Interviewer: The target is a DUF2147 domain-containing protein from Acinetobacter sp. ANC 3813: MAKSVTDLSGEWKAIDDRSGYTMVRVKIVKKSKNQYDGYVVEAFAIPNTPKTYNLKKAKGYHVLRNLVQDTNDPYILKSAQIVDPVTRQRFYVQGKLNKGGNHMFLRHPSDEKKLGRKIAWVRIK

The starting design is a 78-residue minibinder: MENLEGFSPEDKLVLIMFFRRLSGASTEELEKLLEKYFELKRKGKIDKAKAARDFESYAKKKGNEKDMEDLINFIKNI

Co-folded model of the target and the binder:
Amino acid sequence: MAKSVTDLSGEWKAIDDRSGYTMVRVKIVKKSKNQYDGYVVEAFAIPNTPKTYNLKKAKGYHVLRNLVQDTNDPYILKSAQIVDPVTRQRFYVQGKLNKGGNHMFLRHPSDEKKLGRKIAWVRIK
Amino acid sequence: MENLEGFSPEDKLVLIMFFRRLSGASTEELEKLLEKYFELKRKGKIDKAKAARDFESYAKKKGNEKDMEDLINFIKNI
């Protein structure tokens, strides 16, 4: 069978919403029909932050956990967890896949009146 | 990265900001704290007790005080 455009498996990059700079490359792997995990391939220092020499140690990190695609509408991304390796805090994100299946937009729903920023994930392959 | 051996306390603070930012969660308060205290540290004017209180308040507000304990202790001891 040909792979659907809504199959999220593959390699993606996340784009910093302020600078347009790539923050991370992630390999997304399918766990089941509607569930995926993401592992860091490469992480980058973003502009105007101190560089860290330990970003290479991020390779292989299970950064995106249990990304759930809606069973009725595969363009709806119901939930995922982005996990901070230092504090172990889980940030629940949700969003949408674009029509072409090559951009997904994820955001943390803020519990403040300022909503979380929409972060673009762009398919590389 | 489950093992943070070899990360400086400064690297850990930047990593916290990095992953919050990646999630789309608010980073404004944390960025302001980082900018303030990295600048004060560079100038040799850091008030360690005040810095520790600010990061503790931030961590408590976010429900992560226990997980940030190493970073809070770093601030108390620089």

How does it sit?

Designer: Its first helix lies across a largely hydrophobic surface. Binder F18, F19 and L22 meet target side chains including M23, Y61, I82 and W121, while binder L4, K12, L15 and I16 gather around target V86. Binder R21 and E31 form salt bridges with target D16 and R18, respectively. All structures and outcomes here are computed predictions, with no experiment to confirm them. Each step mutates the baseline, meaning the best binder so far.

Interviewer: What happens with K12F+S26R?

Designer: K12 rests against target V86, and S26 has no stable contact. The pair is far inferior by the score, and the binder cannot be placed reliably. A rigid ring may fit poorly where flexible lysine lies, though S26R could also be responsible.

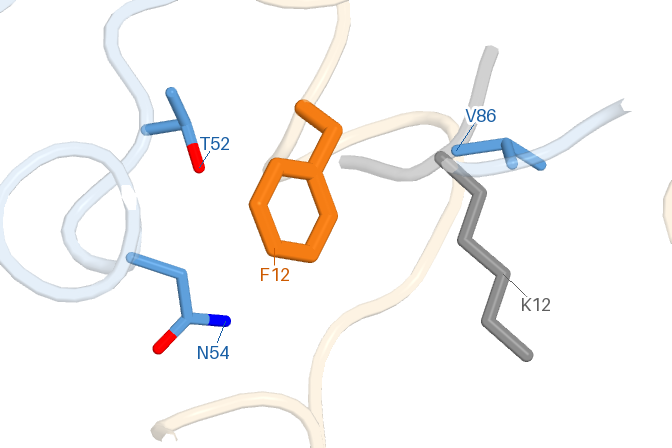
K12F is overlaid on the baseline pose, with the old side chain gray, the new one orange, and target T52, N54 and V86 blue. These views use one predicted model apiece and draw its polar contacts as dashes; the discussion ignores those that don't recur across predictions.

Interviewer: And E5N+I16V+F19I?

Designer: E5 has no regular partner, I16 touches target V86 and T87, and F19 meets target Y61, V63, D84 and P85. These mutations are predicted to weaken binding greatly, leaving the pose uncertain. Shrinking two hydrophobic side chains plausibly leaves that surface poorly covered.

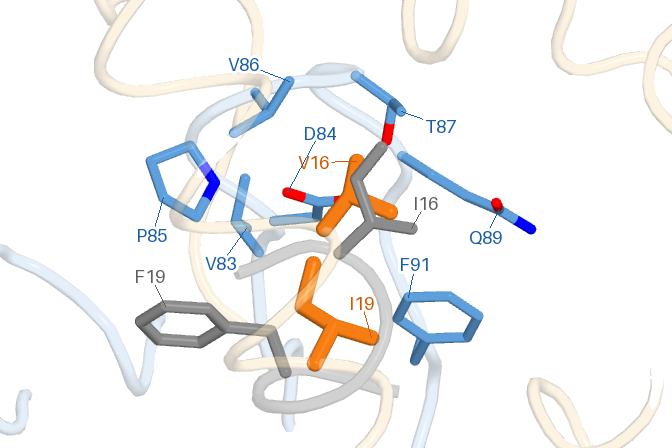
F19I and I16V are overlaid near target D84, P85, V86 and T87.

Interviewer: What about L15A+M17T?

Designer: L15 leans on target V86, and M17 on target T49. The result is much inferior by the score, with no dependable placement. Both replacements are shorter and may fall short of their partners, and threonine also suits a helix less well.

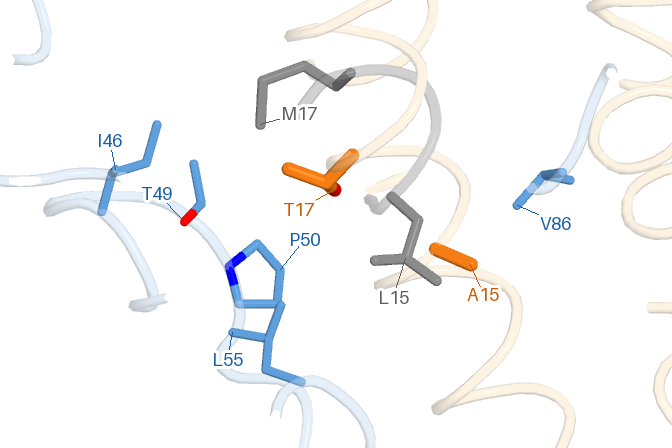
M17T and L15A are superimposed beside target T49, P50 and V86.

Interviewer: How does F18Y+F19K fare?

Designer: F18 contacts target M23 and A43, while F19 covers the patch around target Y61 and V63. This step is predicted to weaken binding sharply. No trustworthy complex emerges, but burying a hydroxyl and a charge against mostly nonpolar groups is probably costly.

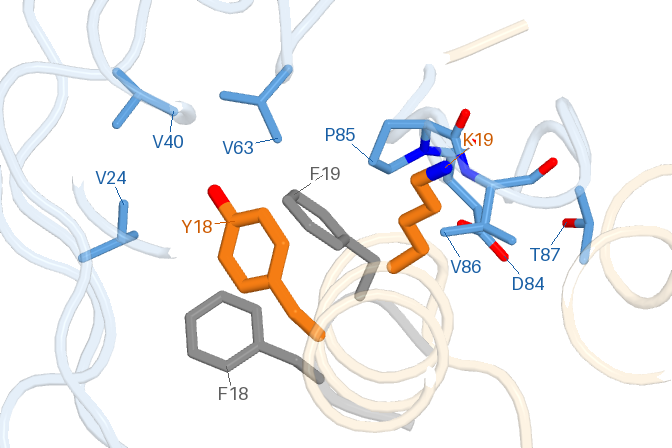
F18Y and F19K are overlaid among target V24, V63 and D84.

Interviewer: What does S23A+T27D do?

Designer: S23 touches target I82 and F91 and shares a backbone hydrogen bond with target H108. T27 hydrogen-bonds to target R18. By the score the variant is far inferior, and its position is unresolved. The contacts don't explain this, since alanine keeps its backbone groups and aspartate could pair with arginine.

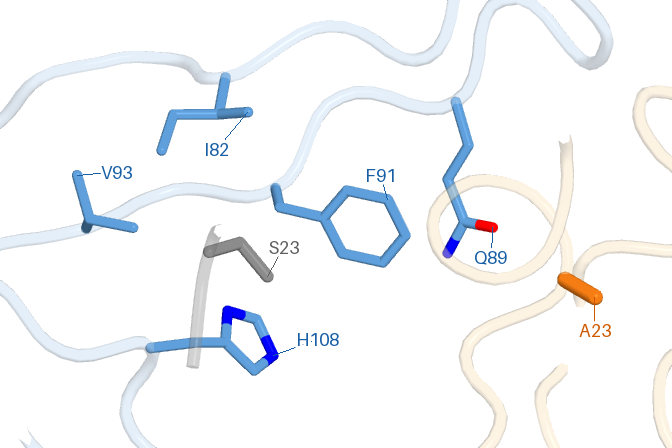
S23A is superimposed near target I82, F91 and H108.

Interviewer: And E5A+R21E+E31R?

Designer: E5 is unengaged, while R21 bridges to target D16 and E31 to target R18. The combination is predicted to weaken binding severely, with no credible pose. The likely cause is that both reversals put like charges where opposite ones attracted.

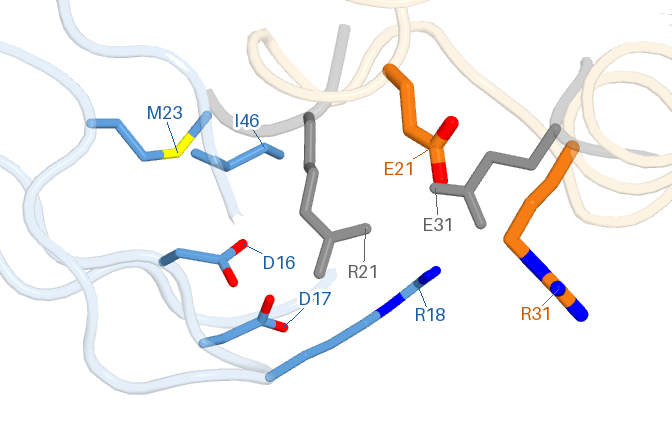
R21E and E31R are overlaid beside target D16 and R18.

Interviewer: What comes of L4V+D67L?

Designer: L4 sits against target V86, and D67 only grazes target T87. This design is far inferior by the score and lacks a reliable placement. Valine's shorter reach or the loss of a polar group on the fourth helix could each contribute.

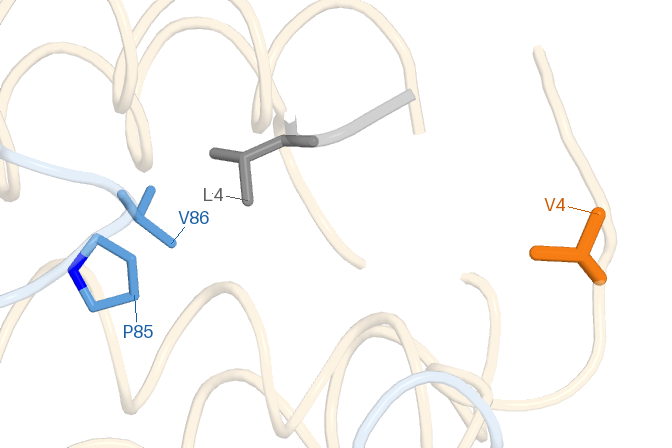
L4V is superimposed next to target P85 and V86.

Interviewer: How about K12E+G24E?

Designer: K12 touches target V86, and G24, just past the first helix, makes a backbone hydrogen bond with target R117. The pair is predicted to weaken binding greatly, and the arrangement becomes uncertain. Glycine allows backbone angles that other residues resist, which this turn may need.

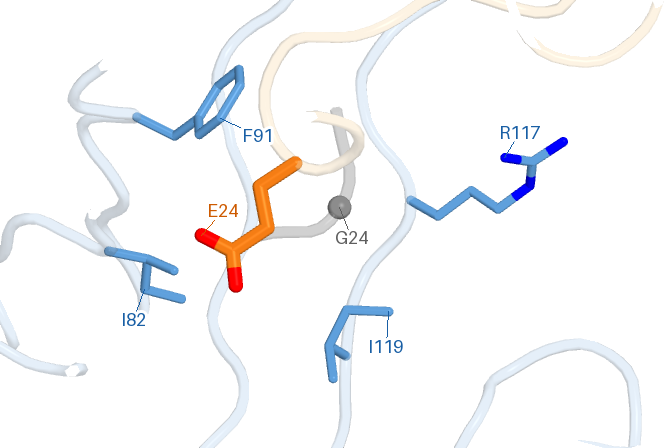
G24E is overlaid near target F91, R117 and I119.

Interviewer: What follows from M1Y+F18M?

Designer: M1 lies against target A58, Y61 and P85, and F18 against target M23 and A43. The outcome is much inferior by the score, without a convincing pose. Two packing sites change shape together, so neither can take the blame alone.

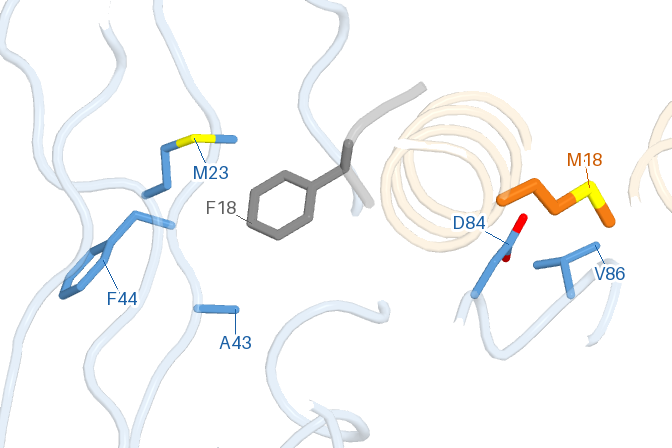
F18M is superimposed beside target M23, A43 and F44.

Interviewer: And S23L+G24S?

Designer: S23 nestles against target I82 and F91, and the two binder backbones bond to target H108 and R117. These mutations are predicted to weaken binding heavily, with no settled placement. Leucine may crowd the site, or serine may strain the turn.

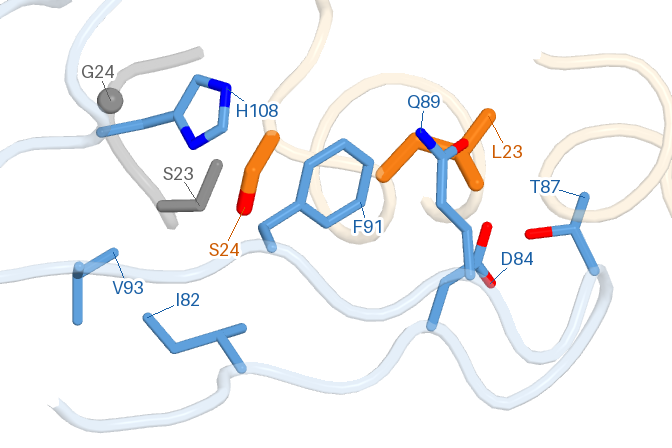
S23L and G24S are overlaid among target I82, F91 and H108.

Interviewer: What happens with E31D+F38L?

Designer: On the second helix, E31 pairs with target R18 and F38 rests on target P50. The variant is far superior by the score and becomes the baseline. D31 keeps the salt bridge, and L38 still meets the proline. Elsewhere, binder D67 gains hydrogen bonds to target Q89 and H108, and binder D70 comes against that same glutamine. The changes may let the binder settle so its fourth helix engages, but their shares can't be separated.

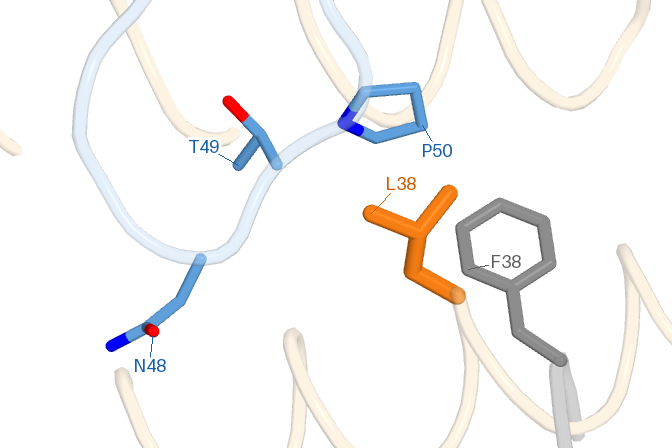
F38L is shown with target N48, T49 and P50.

Interviewer: What does E35D+G63W+N64Y do?

Designer: In this baseline, E35 brushes target N48, G63 skims target D111 and E112, and N64 also grazes that aspartate. The step is predicted to weaken binding greatly. D35 has no stable partner, W63 lies against target K113, and Y64 just reaches target L115. Binder L38, D67 and D70 lose their respective contacts with target P50, H108 and Q89, suggesting that the bulkier loop may shift the binder.

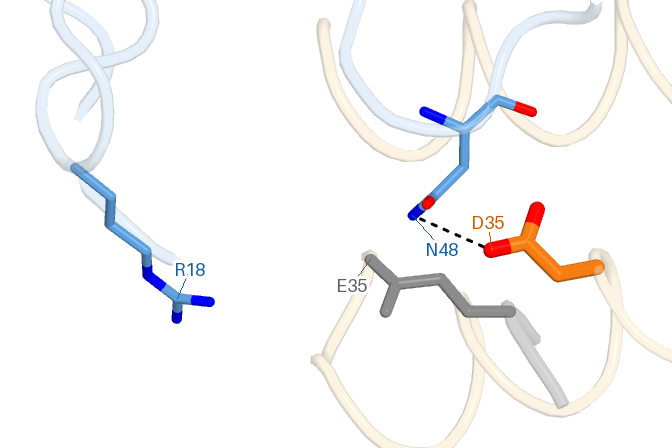
E35D appears beside target R18 and N48.

Interviewer: And L4F+F18M?

Designer: L4 contacts target V86, and F18 now meets target M23 and I46. This pair is inferior by the score. F4 moves to target P85 and M18 to target V24 and A43, while binder M1, R21 and A25 lose packing against target P85, M23 and H108, respectively. The replacements seem to find partners at the expense of other contacts.

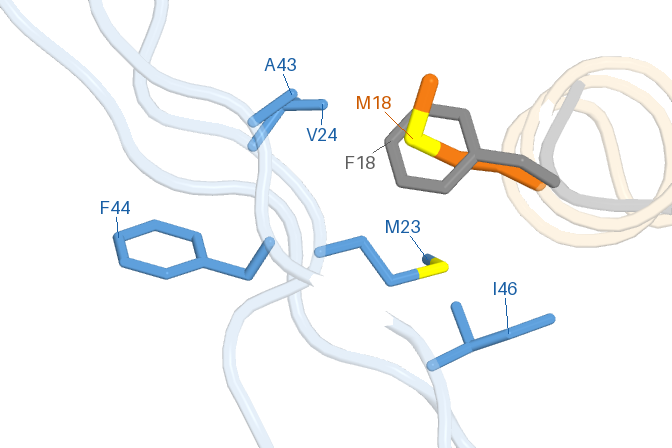
F18M is shown among target M23, V24, A43 and I46.

Interviewer: How does E5N+F7Y fare?

Designer: E5 has no lasting contact, and F7 lies along target N54 and K57. Predicted binding is essentially unchanged, so the baseline stays. N5 remains unengaged, while Y7 keeps the packing and adds a hydrogen bond to the backbone of target N54. That bond may merely replace one with water.

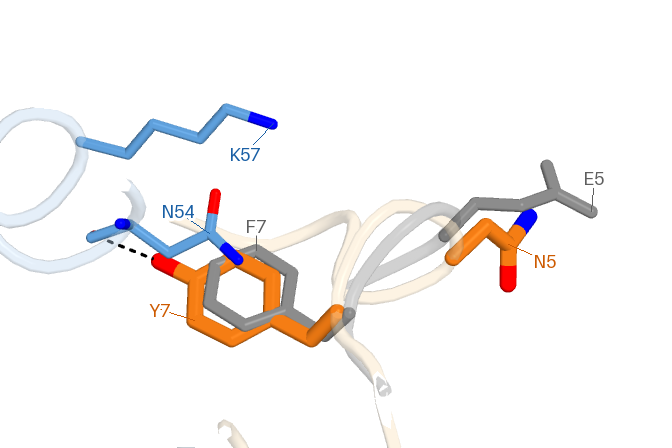
F7Y and E5N appear with target N54 and K57.

Interviewer: What about S23A+L38Y+D70E?

Designer: S23 touches target I82 and F91 and bonds to the backbone of target H108. L38 meets target P50, and D70 target Q89. Together the mutations are predicted to strengthen binding, and all are carried forward. Each keeps its packing partners, although A23 lacks the backbone bond, and binder V14 gains contact with target P50. Alanine may suit its nonpolar neighbours, and tyrosine rings often stack well on proline, but no mutation is isolated. The earlier loss with S23A+T27D therefore probably reflects T27D or the different background.

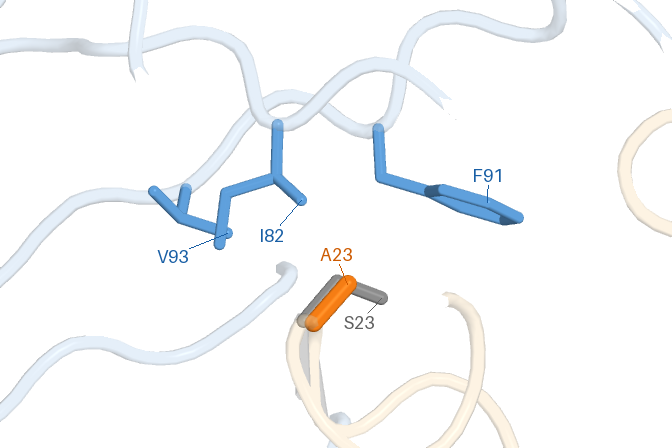
S23A is shown against target I82, F91 and V93.

Interviewer: What comes of I16W+F19Y+R21Y?

Designer: I16 touches target V86 and T87, and F19 the patch around target Y61. R21 bridges to target D16 while lying against target R18, M23 and I46. The variant is far inferior by the score, and its placement is doubtful. Larger rings may overfill the interface, and tyrosine cannot preserve the salt bridge.

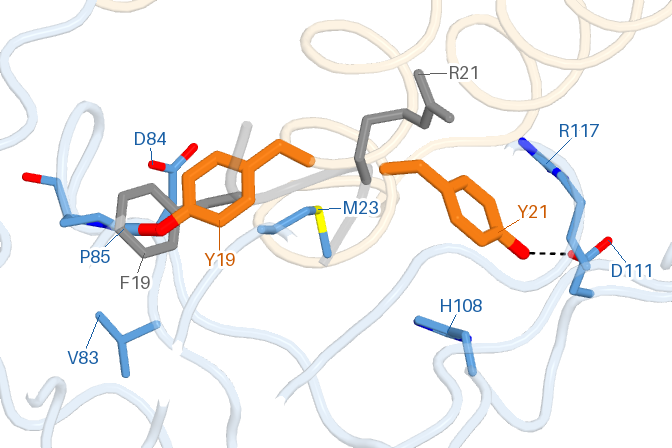
F19Y and R21Y appear with target M23, D84, P85 and H108.

Interviewer: And L15I+A49E+N64L?

Designer: L15 presses on target V86, A49 has no consistent contact, and N64 brushes target D111. The set is predicted to weaken binding sharply, with no reliable pose. Isoleucine branches nearer the backbone than leucine, which might spoil the fit.

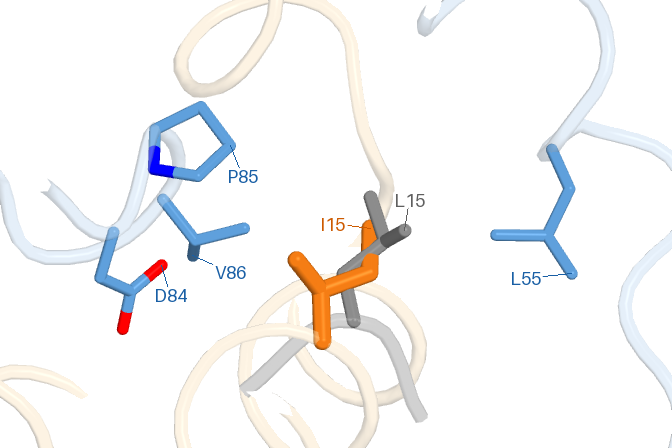
L15I is overlaid near target L55, P85 and V86.

Interviewer: How about L15I+N64L alone?

Designer: The same contacts with target V86 and D111 are involved. Again the design is far inferior by the score and cannot be placed with confidence, so the loss doesn't require A49E. L15I is the likelier cause given its central position, though N64L is not excluded.

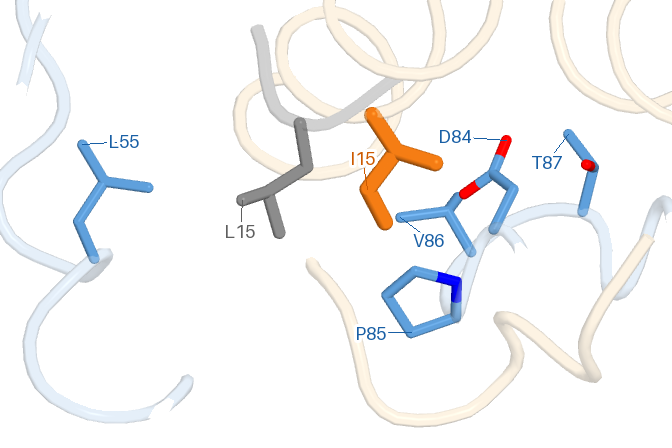
L15I is superimposed beside target L55, V86 and T87.

Interviewer: What happens with L4V+G24W+T27Q?

Designer: L4 touches target V86, G24 bonds to the backbone of target R117, and T27 now only skims target R18. This step is predicted to weaken binding greatly, leaving the complex unresolved. Tryptophan may disrupt the glycine turn, although L4V also features in an earlier loss.

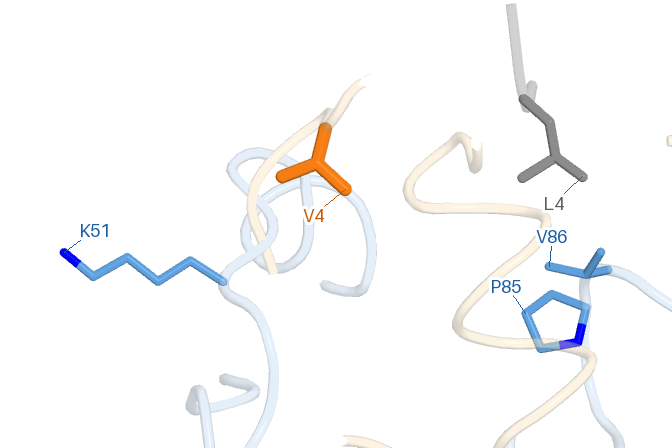
L4V is overlaid near target K51, P85 and V86.

Interviewer: Which design comes out best overall?

Designer: The one carrying S23A+E31D+F38Y+D70E, which is far superior to the start by the score and has a confidently predicted interface: MENLEGFSPEDKLVLIMFFRRLAGASTEELDKLLEKYYELKRKGKIDKAKAARDFESYAKKKGNEKDMEELINFIKNI

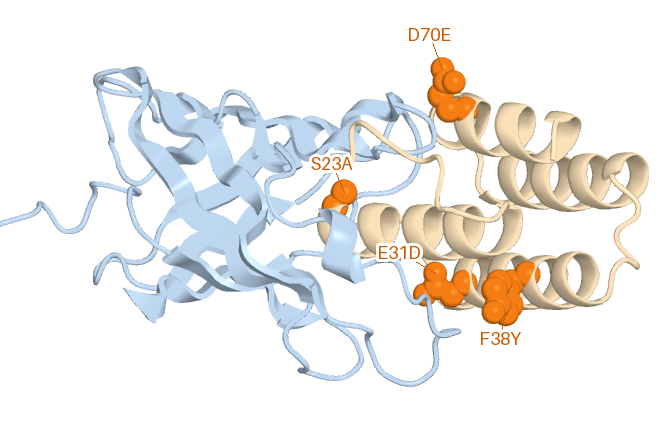
The whole final complex shows the target in pale blue and the binder in pale orange, with side chains that differ from the start as orange spheres.

Interviewer: What does this target want from a binder?

Designer: The predictions favor a closely fitted hydrophobic first helix. That means phenylalanine at binder positions 18 and 19, facing the patches around target M23 and Y61, and binder L15 and I16, helped by L4, around target V86. Binder L22 reaches target I82 and W121, though no step tests it. Where the helix ends, the favored binder residues are a small one at 23 and glycine at 24.

They also favor complementary charges, with binder R21 facing target D16 and an acidic side chain at binder 31 facing target R18. There is more latitude at binder 38, where phenylalanine, leucine and tyrosine all meet target P50. The best design adds support from its fourth helix, through D67 and E70, around target Q89 and H108.

The predictions argue against reversing those charges, replacing the glycine, loading the binder's loop at 63 and 64 with aromatics, or altering the size, branching or polarity of the central hydrophobic residues. Since every step combines mutations, these preferences are firmer for regions than for single positions.